The target was an HNH domain-containing protein from a termite gut metagenome.

Target sequence: MEEETHWVYNGKNTSRWTYSYAWIYYWEENTGLTAHRCSACGDVTGKLVGAHVYKAGILGRRTSRLDRNYYIVPLCYSCNNFNNDYKFKVTSIFVPVPSNN

Starting antibody Fv, numbered sequentially along each chain: VH: EVQLQESGPSLVKPSQTLSLTCSVTGDSVTSDAWSWIRKFPGNKLEYMGYIAFNGQTFYHPSLKSRISITRDTSKNQYYLQLNSVTTEDTATYYCARSSLDYWGQGTSVTVSS VL: DIVLTQSPATLSVTPGDSVSLSCRASQSILEALHWYQQKSHESPRLLIKYANELESGIPSRFSGSGSGTDFTLSINSVETEDFGMYFCQQSYNWPYTFGGGTKLEIK

Computed backbone of the complex, before any changes:
């Protein structure tokens, strides 16, 4: 898997987050890597969470027409707390959120 | 060892632009996030903003119309520009890694006619 | 913005005393609270990150505790080099903010 850079928004649908395990562990299992830095700011010294994001659209669109999935990426607390109306750049391996069965 | 050193003028006139440089050694400006912090007379600290490893910037809302943080990866430096300064911008300015584990020595800036 | 309130403003002690410094947040910041020391004519120095993680190179007489809104920096057996200003800082929400500081001075 390769790192990609995308403009994203934080995901806010909490009903999909009722699972009991930490999402940072899900990201590490799916990538085979250890999360070492915040994917938005690059901080290597902070605690990281497995944050839910979706890709921003282009040409003035809020959401991407080519990719409507939600993804898990490592973020620090502050980058995970961005207002939902604020898009930001993320450089990470984008791990798809598990599908609802 | 990560080291940071501020440089720039110690005196700026009101309405001018304050420009400071931070020189970084022991780490790359593209591998971490880099901040500007200021300390006002009276020991009040303000986290002014930072530039992330991927080049995006985050600014304190009270400064957003006047502040710019940029970098030069070939010189391993990052910069503060603060436009339209007033005497209220008189402070000691620090550059620091965004997690604030490494700081420059600080540079005193006075805004006066 | 998240307001951090430090108390007391000044704390006068004799070397060898054990002390506690308080930082209270205006809303929960989980454990994203950091402590700094600043002596006269020096830059701030990180002591404790994430409420209770001692920074490398910091003496073990320093410790931190708390989560949510109430945080404490403790110094067990204050030494003469410990006198100076102490600041808390939150990294939970942008913009990041600092407390107003506590001055630790010799009695």
């Amino acid at each position: 898997m390769e790192e990609e850079t995308h403009w994203v928004y934080n995901g806010k649908n909490t009903s999909r987050w009722t699972y009991s395990y930490a999402w940072i562990y899900y990201w590490e299992e799916n990538t085979g890597l250890t999360a070492h830095r915040c994917s938005a700011c690059g901080d290597v010294t902070g605690k990281l969470v497995g944050a839910h994001v979706y890709k921003a659209g282009i040409l003035g669109r809020r959401t991407s027409r080519l990719d409507r999935n939600y993804y898990i990426v490592p973020l620090c607390y502050s980058c995970n707390n961005f207002n939902n109306d604020y898009k930001f750049k993320v450089t990470s391996i984008f791990v798809p959120v598990p599908s609802n069965n | 060892e990560v080291q940071l050193q501020e440089s720039g003028p110690s005196l700026v006139k009101p309405s001018q632009t304050l420009s400071l440089t931070c020189s970084v050694t022991g780490d790359s400006v593209t591998s971490d996030a880099w901040s500007w912090i200021r300390k006002f007379p009276g020991n009040k600290l303000e986290y002014m903003g930072y530039i992330a490893f991927n080049g995006q910037t985050f600014y304190h809302p009270s400064l957003k119309s006047r502040i710019s943080i940029t970098r030069d990866t070939s010189k391993n430096q990052y910069y503060l520009q603060l436009n339209s300064v007033t005497t209220e911008d008189t402070a000691t300015y620090y550059c620091a890694r965004s997690s604030l584990d490494y700081w420059g020595q600080g540079t005193s800036v006075t805004v006066s006619s | 913005d998240i307001v951090l309130t430090q108390s007391p403003a000044t704390l006068s002690v004799t070397p060898g005393d054990s002390v506690s410094l308080s930082c209270r947040a205006s809303q929960s910041i989980l454990e994203a609270l950091h402590w700094y020391q600043q002596k006269s004519h020096e830059s701030p120095r990180l002591l404790i990150k994430y409420a209770n993680e001692l920074e490398s190179g910091i003496p073990s007489r320093f410790s931190g505790s708390g989560s949510g809104t109430d945080f404490t920096l403790s110094i067990n057996s204050v030494e003469t080099e410990d006198f100076g200003m102490y600041f808390c800082q939150q990294s939970y929400n942008w913009p990041y903010t600092f407390g107003g500081g506590t001055k630790l001075e010799i009695k």

Every structure described here, and every gain or loss in binding, was computed rather than measured.

## Step 1: Heavy 53

The substitution was F to L at heavy position 53, in CDR-H2. The phenylalanine lay against target R37, S39, A40, C41, G42 and T91, and its backbone hydrogen-bonded to that of C41. The variant was predicted to bind far worse, so the starting design remained the incumbent. No reliable pose emerged, perhaps because branched leucine could not cover this patch as a flat ring did.

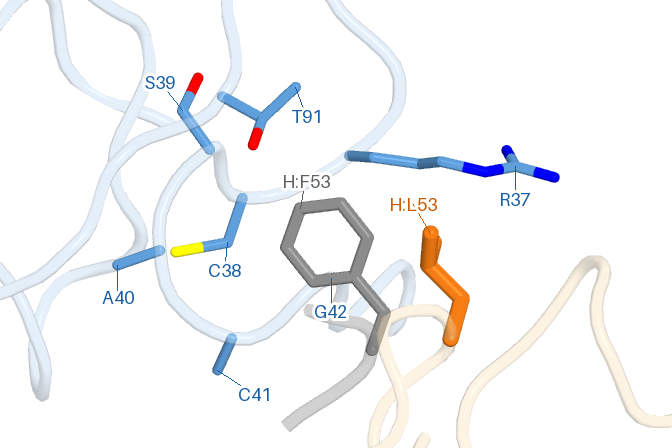
F to L at heavy position 53 beside target R37, C41 and T91, with the old side chain gray, the new one orange and target residues blue. Throughout, dashed lines are the polar contacts of just the one model drawn; a bond that most other predictions lack is treated as absent in the text.

## Step 2: Light 92 and 96

Two CDR-L3 substitutions came together: Y to H at light position 92 and Y to V at 96. Y92 rested on target Y77 and N81, with a backbone hydrogen bond to N81, while Y96 touched and hydrogen-bonded to target S78. Predicted binding was far worse, and the pair was dropped. The pose became uncertain. Both replacements were smaller and valine had no hydroxyl, but their effects could not be separated.

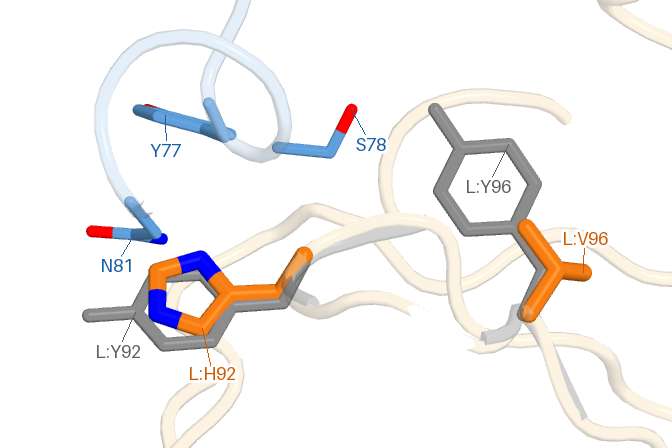
Y to H at light position 92 and Y to V at 96, overlaid on the earlier pose near target Y77, S78 and N81.

## Step 3: Light 31

E to S at light position 31 replaced a CDR-L1 glutamate that lay against target K47 and Y77, forming a salt bridge with the former and a hydrogen bond with the latter. This design was predicted to bind far worse and was discarded. It could not be placed with confidence. Serine probably lacked the reach and charge to engage those partners.

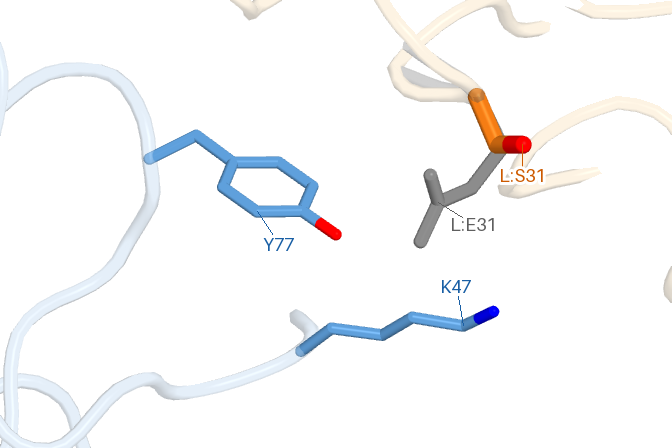
E to S at light position 31, overlaid on the earlier pose near target K47 and Y77.

## Step 4: Heavy 52

A to V at heavy position 52 altered a CDR-H2 residue nestled against target C41. The prediction was for far worse binding, and alanine stayed. Without a dependable pose the cause was uncertain, but valine's branch may have crowded a tight space.

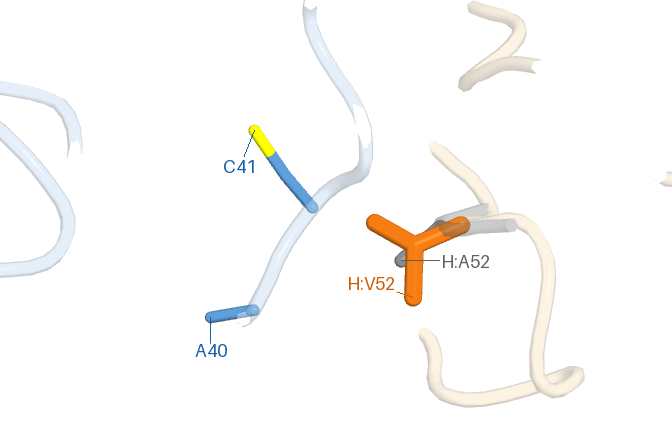
A to V at heavy position 52, overlaid on the earlier pose near target A40 and C41.

## Step 5: Light 49 and 92

K to I at light position 49 accompanied Y to W at light 92. The framework lysine only grazed target T45, whereas the tyrosine leaned on target Y77 and N81. Together they were predicted to bind far worse, leaving the incumbent unchanged. The model found no convincing pose. Tryptophan may have been too bulky, although the framework substitution could also have been responsible.

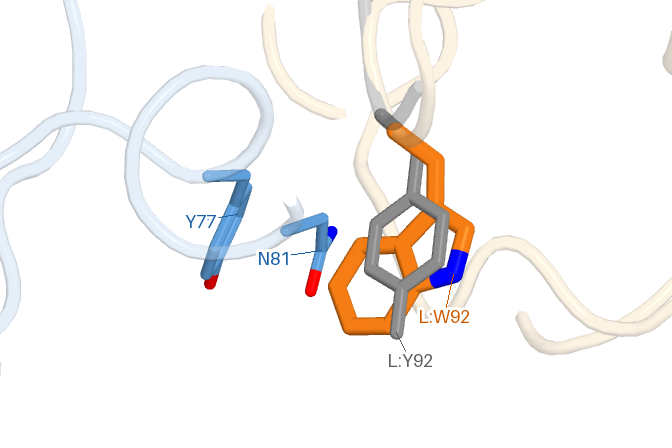
Y to W at light position 92, overlaid on the earlier pose near target Y77 and N81.

## Step 6: Light 50

Y to D at light position 50 replaced a CDR-L2 ring that covered target G46, K47 and Y77 and hydrogen-bonded to the K47 backbone. The variant was predicted to bind far worse and was set aside. Its placement was unreliable. Although aspartate might seem a natural partner for lysine, the ring's surface and reach apparently mattered more.

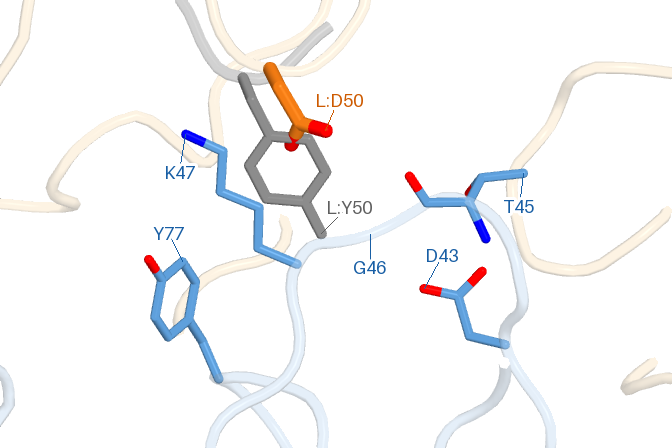
Y to D at light position 50, with target G46, K47 and Y77.

## Step 7: Heavy 57 and light 49

This step combined T to W at heavy position 57, in CDR-H2, with K to S at light position 49. The old residues merely brushed target Y86 and T45, respectively. Binding was predicted to be far worse, and neither was kept. No trustworthy pose resulted, and such faint contacts did not explain the loss.

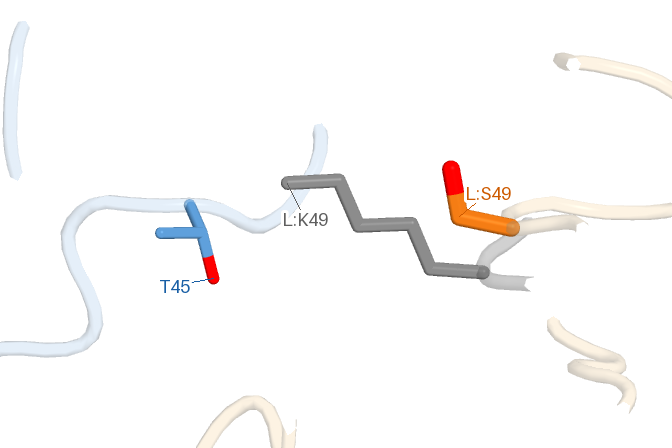
K to S at light position 49, with target T45.

## Step 8: Light 92

Y to R at light position 92 was tested alone, replacing the ring that met target Y77 and N81. Arginine was predicted to bind far worse, so tyrosine remained. The pose was unresolved. A flexible, charged side chain was presumably a poor match for target Y77, and the histidine and tryptophan variants were also consistent with a need for tyrosine's particular shape.

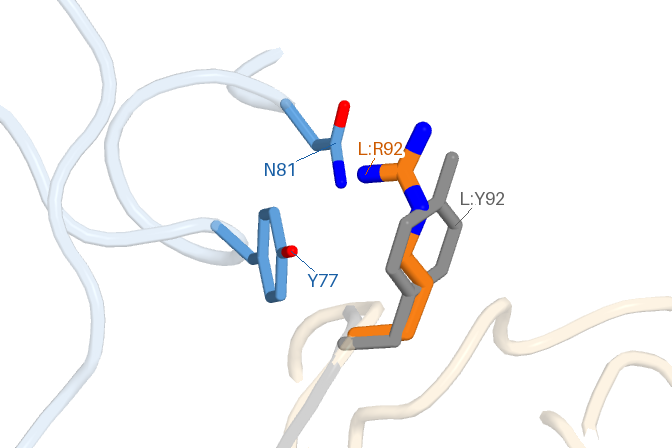
Y to R at light position 92, overlaid on the earlier pose near target Y77 and N81.

## Step 9: Light 93

N to E at light position 93 changed a CDR-L3 residue in only marginal contact with target N81. The design was predicted to bind far worse and went no further. It had no well-defined pose, and the contacts offered no explanation.

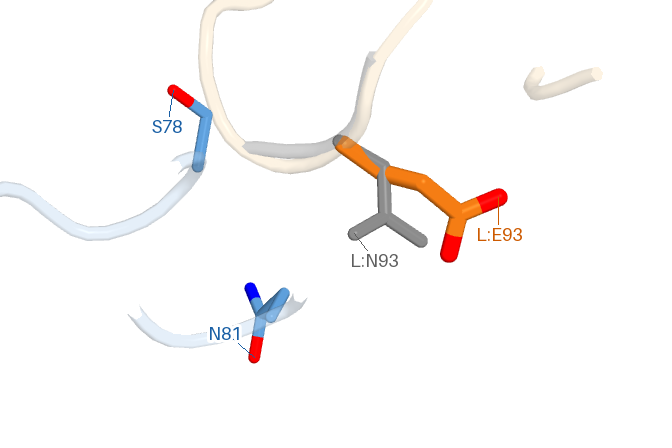
N to E at light position 93, overlaid on the earlier pose near target S78 and N81.

## Step 10: Heavy 52

A to S at heavy position 52 revisited the alanine beside target C41. This variant was predicted to bind better and became the incumbent. Serine kept the C41 contact and hydrogen-bonded to the backbone of target A40. Elsewhere, heavy N54 gained a hydrogen bond to target T91, and light Y92 a main-chain one to target S78. The site seemed to admit a small hydroxyl that could pair with the backbone, but not valine's greasy branch.

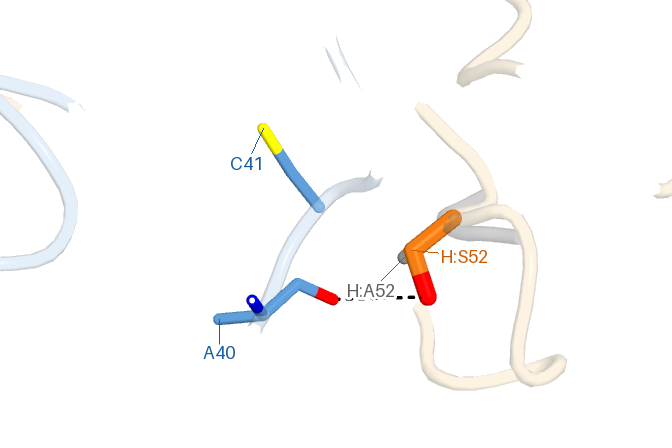
A to S at heavy position 52, with target A40 and C41.

## Step 11: Heavy 31 and light 94

S to H at heavy position 31, in CDR-H1, came with W to N at light position 94, in CDR-L3. The serine skimmed target G42 and V44, and the tryptophan skimmed target S78 and F82. The pair was predicted to bind better, and both joined the incumbent. Histidine remained peripheral, while asparagine settled against F82. The smaller residue may have fitted there more closely, though neither substitution could be credited alone.

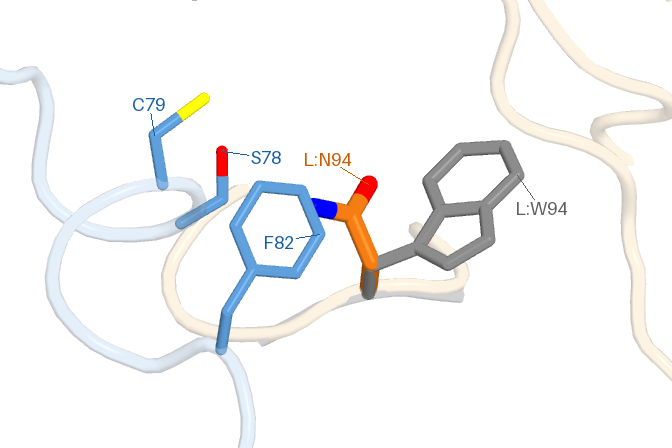
W to N at light position 94, with target S78, C79 and F82.

## Step 12: Light 53 and 94

E to W at light position 53, in CDR-L2, was paired with N to S at light 94. The glutamate formed a salt bridge with target K47, and the asparagine touched target F82. Predicted binding was worse, and the incumbent stood. Tryptophan found no lasting contact, while serine traded F82 for a hydrogen bond to target S78. Heavy D32 also stopped packing against target V44. New contacts elsewhere, including heavy F58 against target Y86, apparently did not compensate. The lost salt bridge was a plausible cause, but was not isolated.

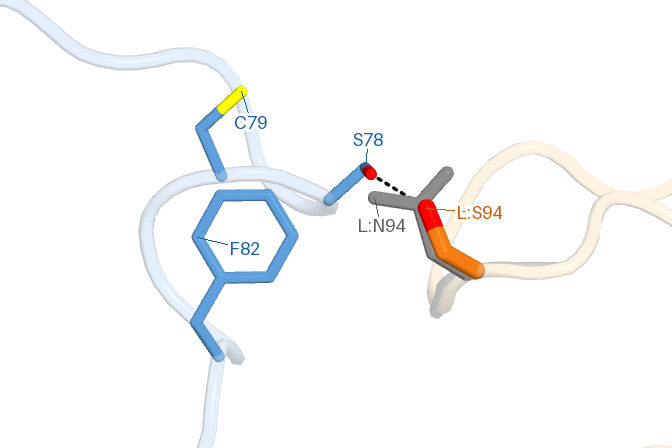
N to S at light position 94, with target S78, C79 and F82.

## Step 13: Heavy 53

F to R at heavy position 53 replaced the ring spanning target R37, S39 through G42, and T91. The variant was predicted to bind far worse and was rejected. Arginine kept the main-chain hydrogen bond to C41, but its side chain lay only against R37, bringing positive charges together. Heavy A33 lost contact with target C41, and heavy N54 its hydrogen bond to T91. As with leucine, losing the broad ring probably hurt, here compounded by repulsion.

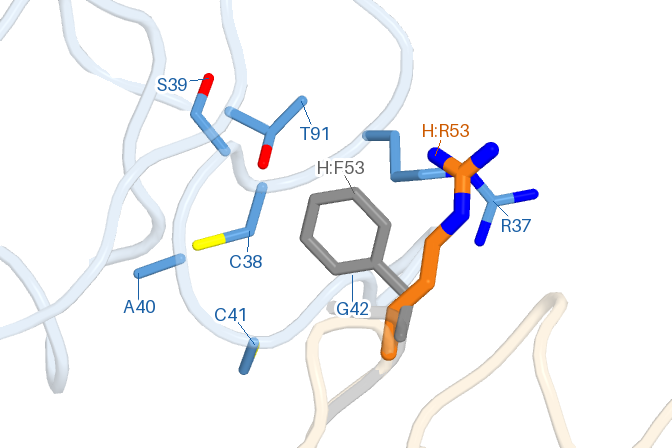
F to R at heavy position 53, with target R37, C41 and T91.

## Step 14: Heavy 33

A to K at heavy position 33 changed a CDR-H1 residue that touched target C41. Lysine was predicted to bind better and entered the incumbent. It stretched along target C41, G42 and D43. Heavy S98 gained a hydrogen bond to the target V44 backbone and contact with T45, and heavy S52 re-formed its bond to A40. In exchange, heavy F53 lost its A40 contact and C41 hydrogen bond, and light L30 left target Y77. The longer side chain probably helped by covering more of the loop. Its charge may also have suited D43, although no salt bridge was modelled.

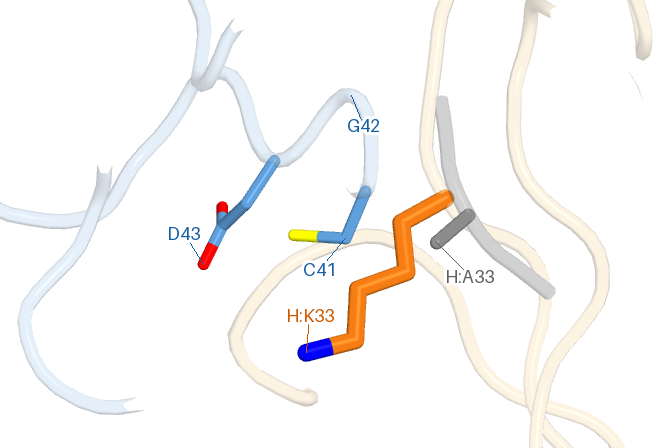
A to K at heavy position 33, with target C41, G42 and D43.

## Step 15: Light 31 and 96

E to Y at light position 31 was combined with Y to V at light 96. The glutamate paired with target K47 and hydrogen-bonded to Y77, while the tyrosine hydrogen-bonded to target S78. The combination was predicted to bind far worse and was not retained. No credible pose was found. Losing the acid, as in step 3, may have sufficed, but valine at 96 was never tested alone.

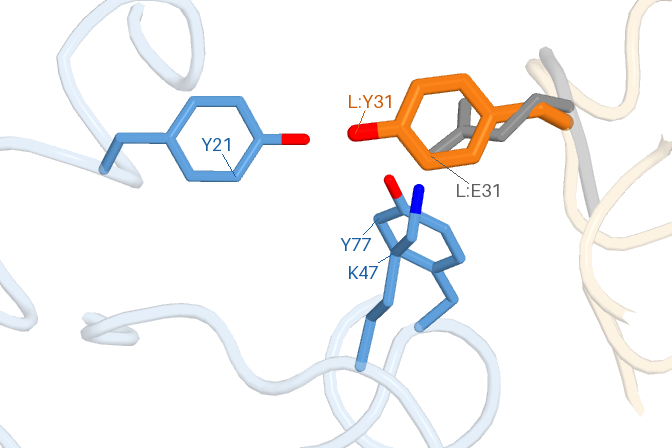
E to Y at light position 31, overlaid on the earlier pose near target Y21, K47 and Y77.

## What the predictions favored

The best design was the incumbent from step 14, carrying heavy H31, K33 and S52 and light N94. It had a confidently modelled interface and was predicted to bind far better than the start.

Final sequences: VH: EVQLQESGPSLVKPSQTLSLTCSVTGDSVTHDKWSWIRKFPGNKLEYMGYISFNGQTFYHPSLKSRISITRDTSKNQYYLQLNSVTTEDTATYYCARSSLDYWGQGTSVTVSS VL: DIVLTQSPATLSVTPGDSVSLSCRASQSILEALHWYQQKSHESPRLLIKYANELESGIPSRFSGSGSGTDFTLSINSVETEDFGMYFCQQSYNNPYTFGGGTKLEIK

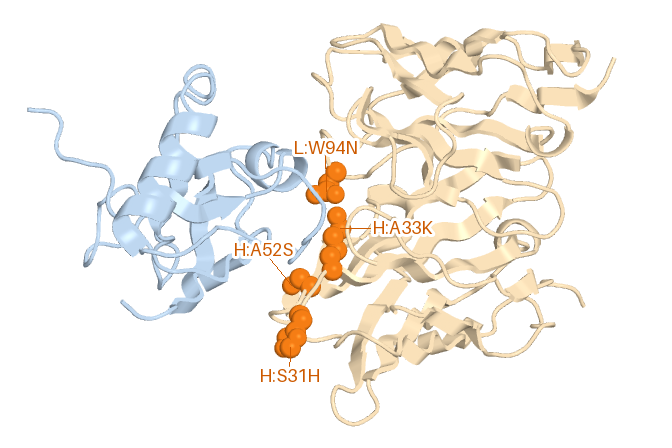
The final complex, with the target pale blue, the binder pale orange and the side chains that differ from the start as orange spheres.

Along the target loop around C41, the predictions favored an aromatic ring at heavy 53, a small hydroxyl at heavy 52 and lysine's long reach at heavy 33. Heavy N54 and Q56 held target K89, and heavy S98 and S99 hydrogen-bonded along target D43 to G46, although none of these four binder positions was varied.

Around target K47 and Y77, they favored glutamate at light 31 and tyrosine at light 50, with tyrosine at light 92 beside target N81. Evidence for glutamate at light 53, tyrosine at light 96, asparagine at light 94 and histidine at heavy 31 came only from paired substitutions.

The changes to avoid were replacing those interface rings, removing the acids beside target K47, branching at heavy 52 and placing a positive charge at heavy 53 next to target R37. Even a faint contact, as at light 93, did not mean a position was free to change.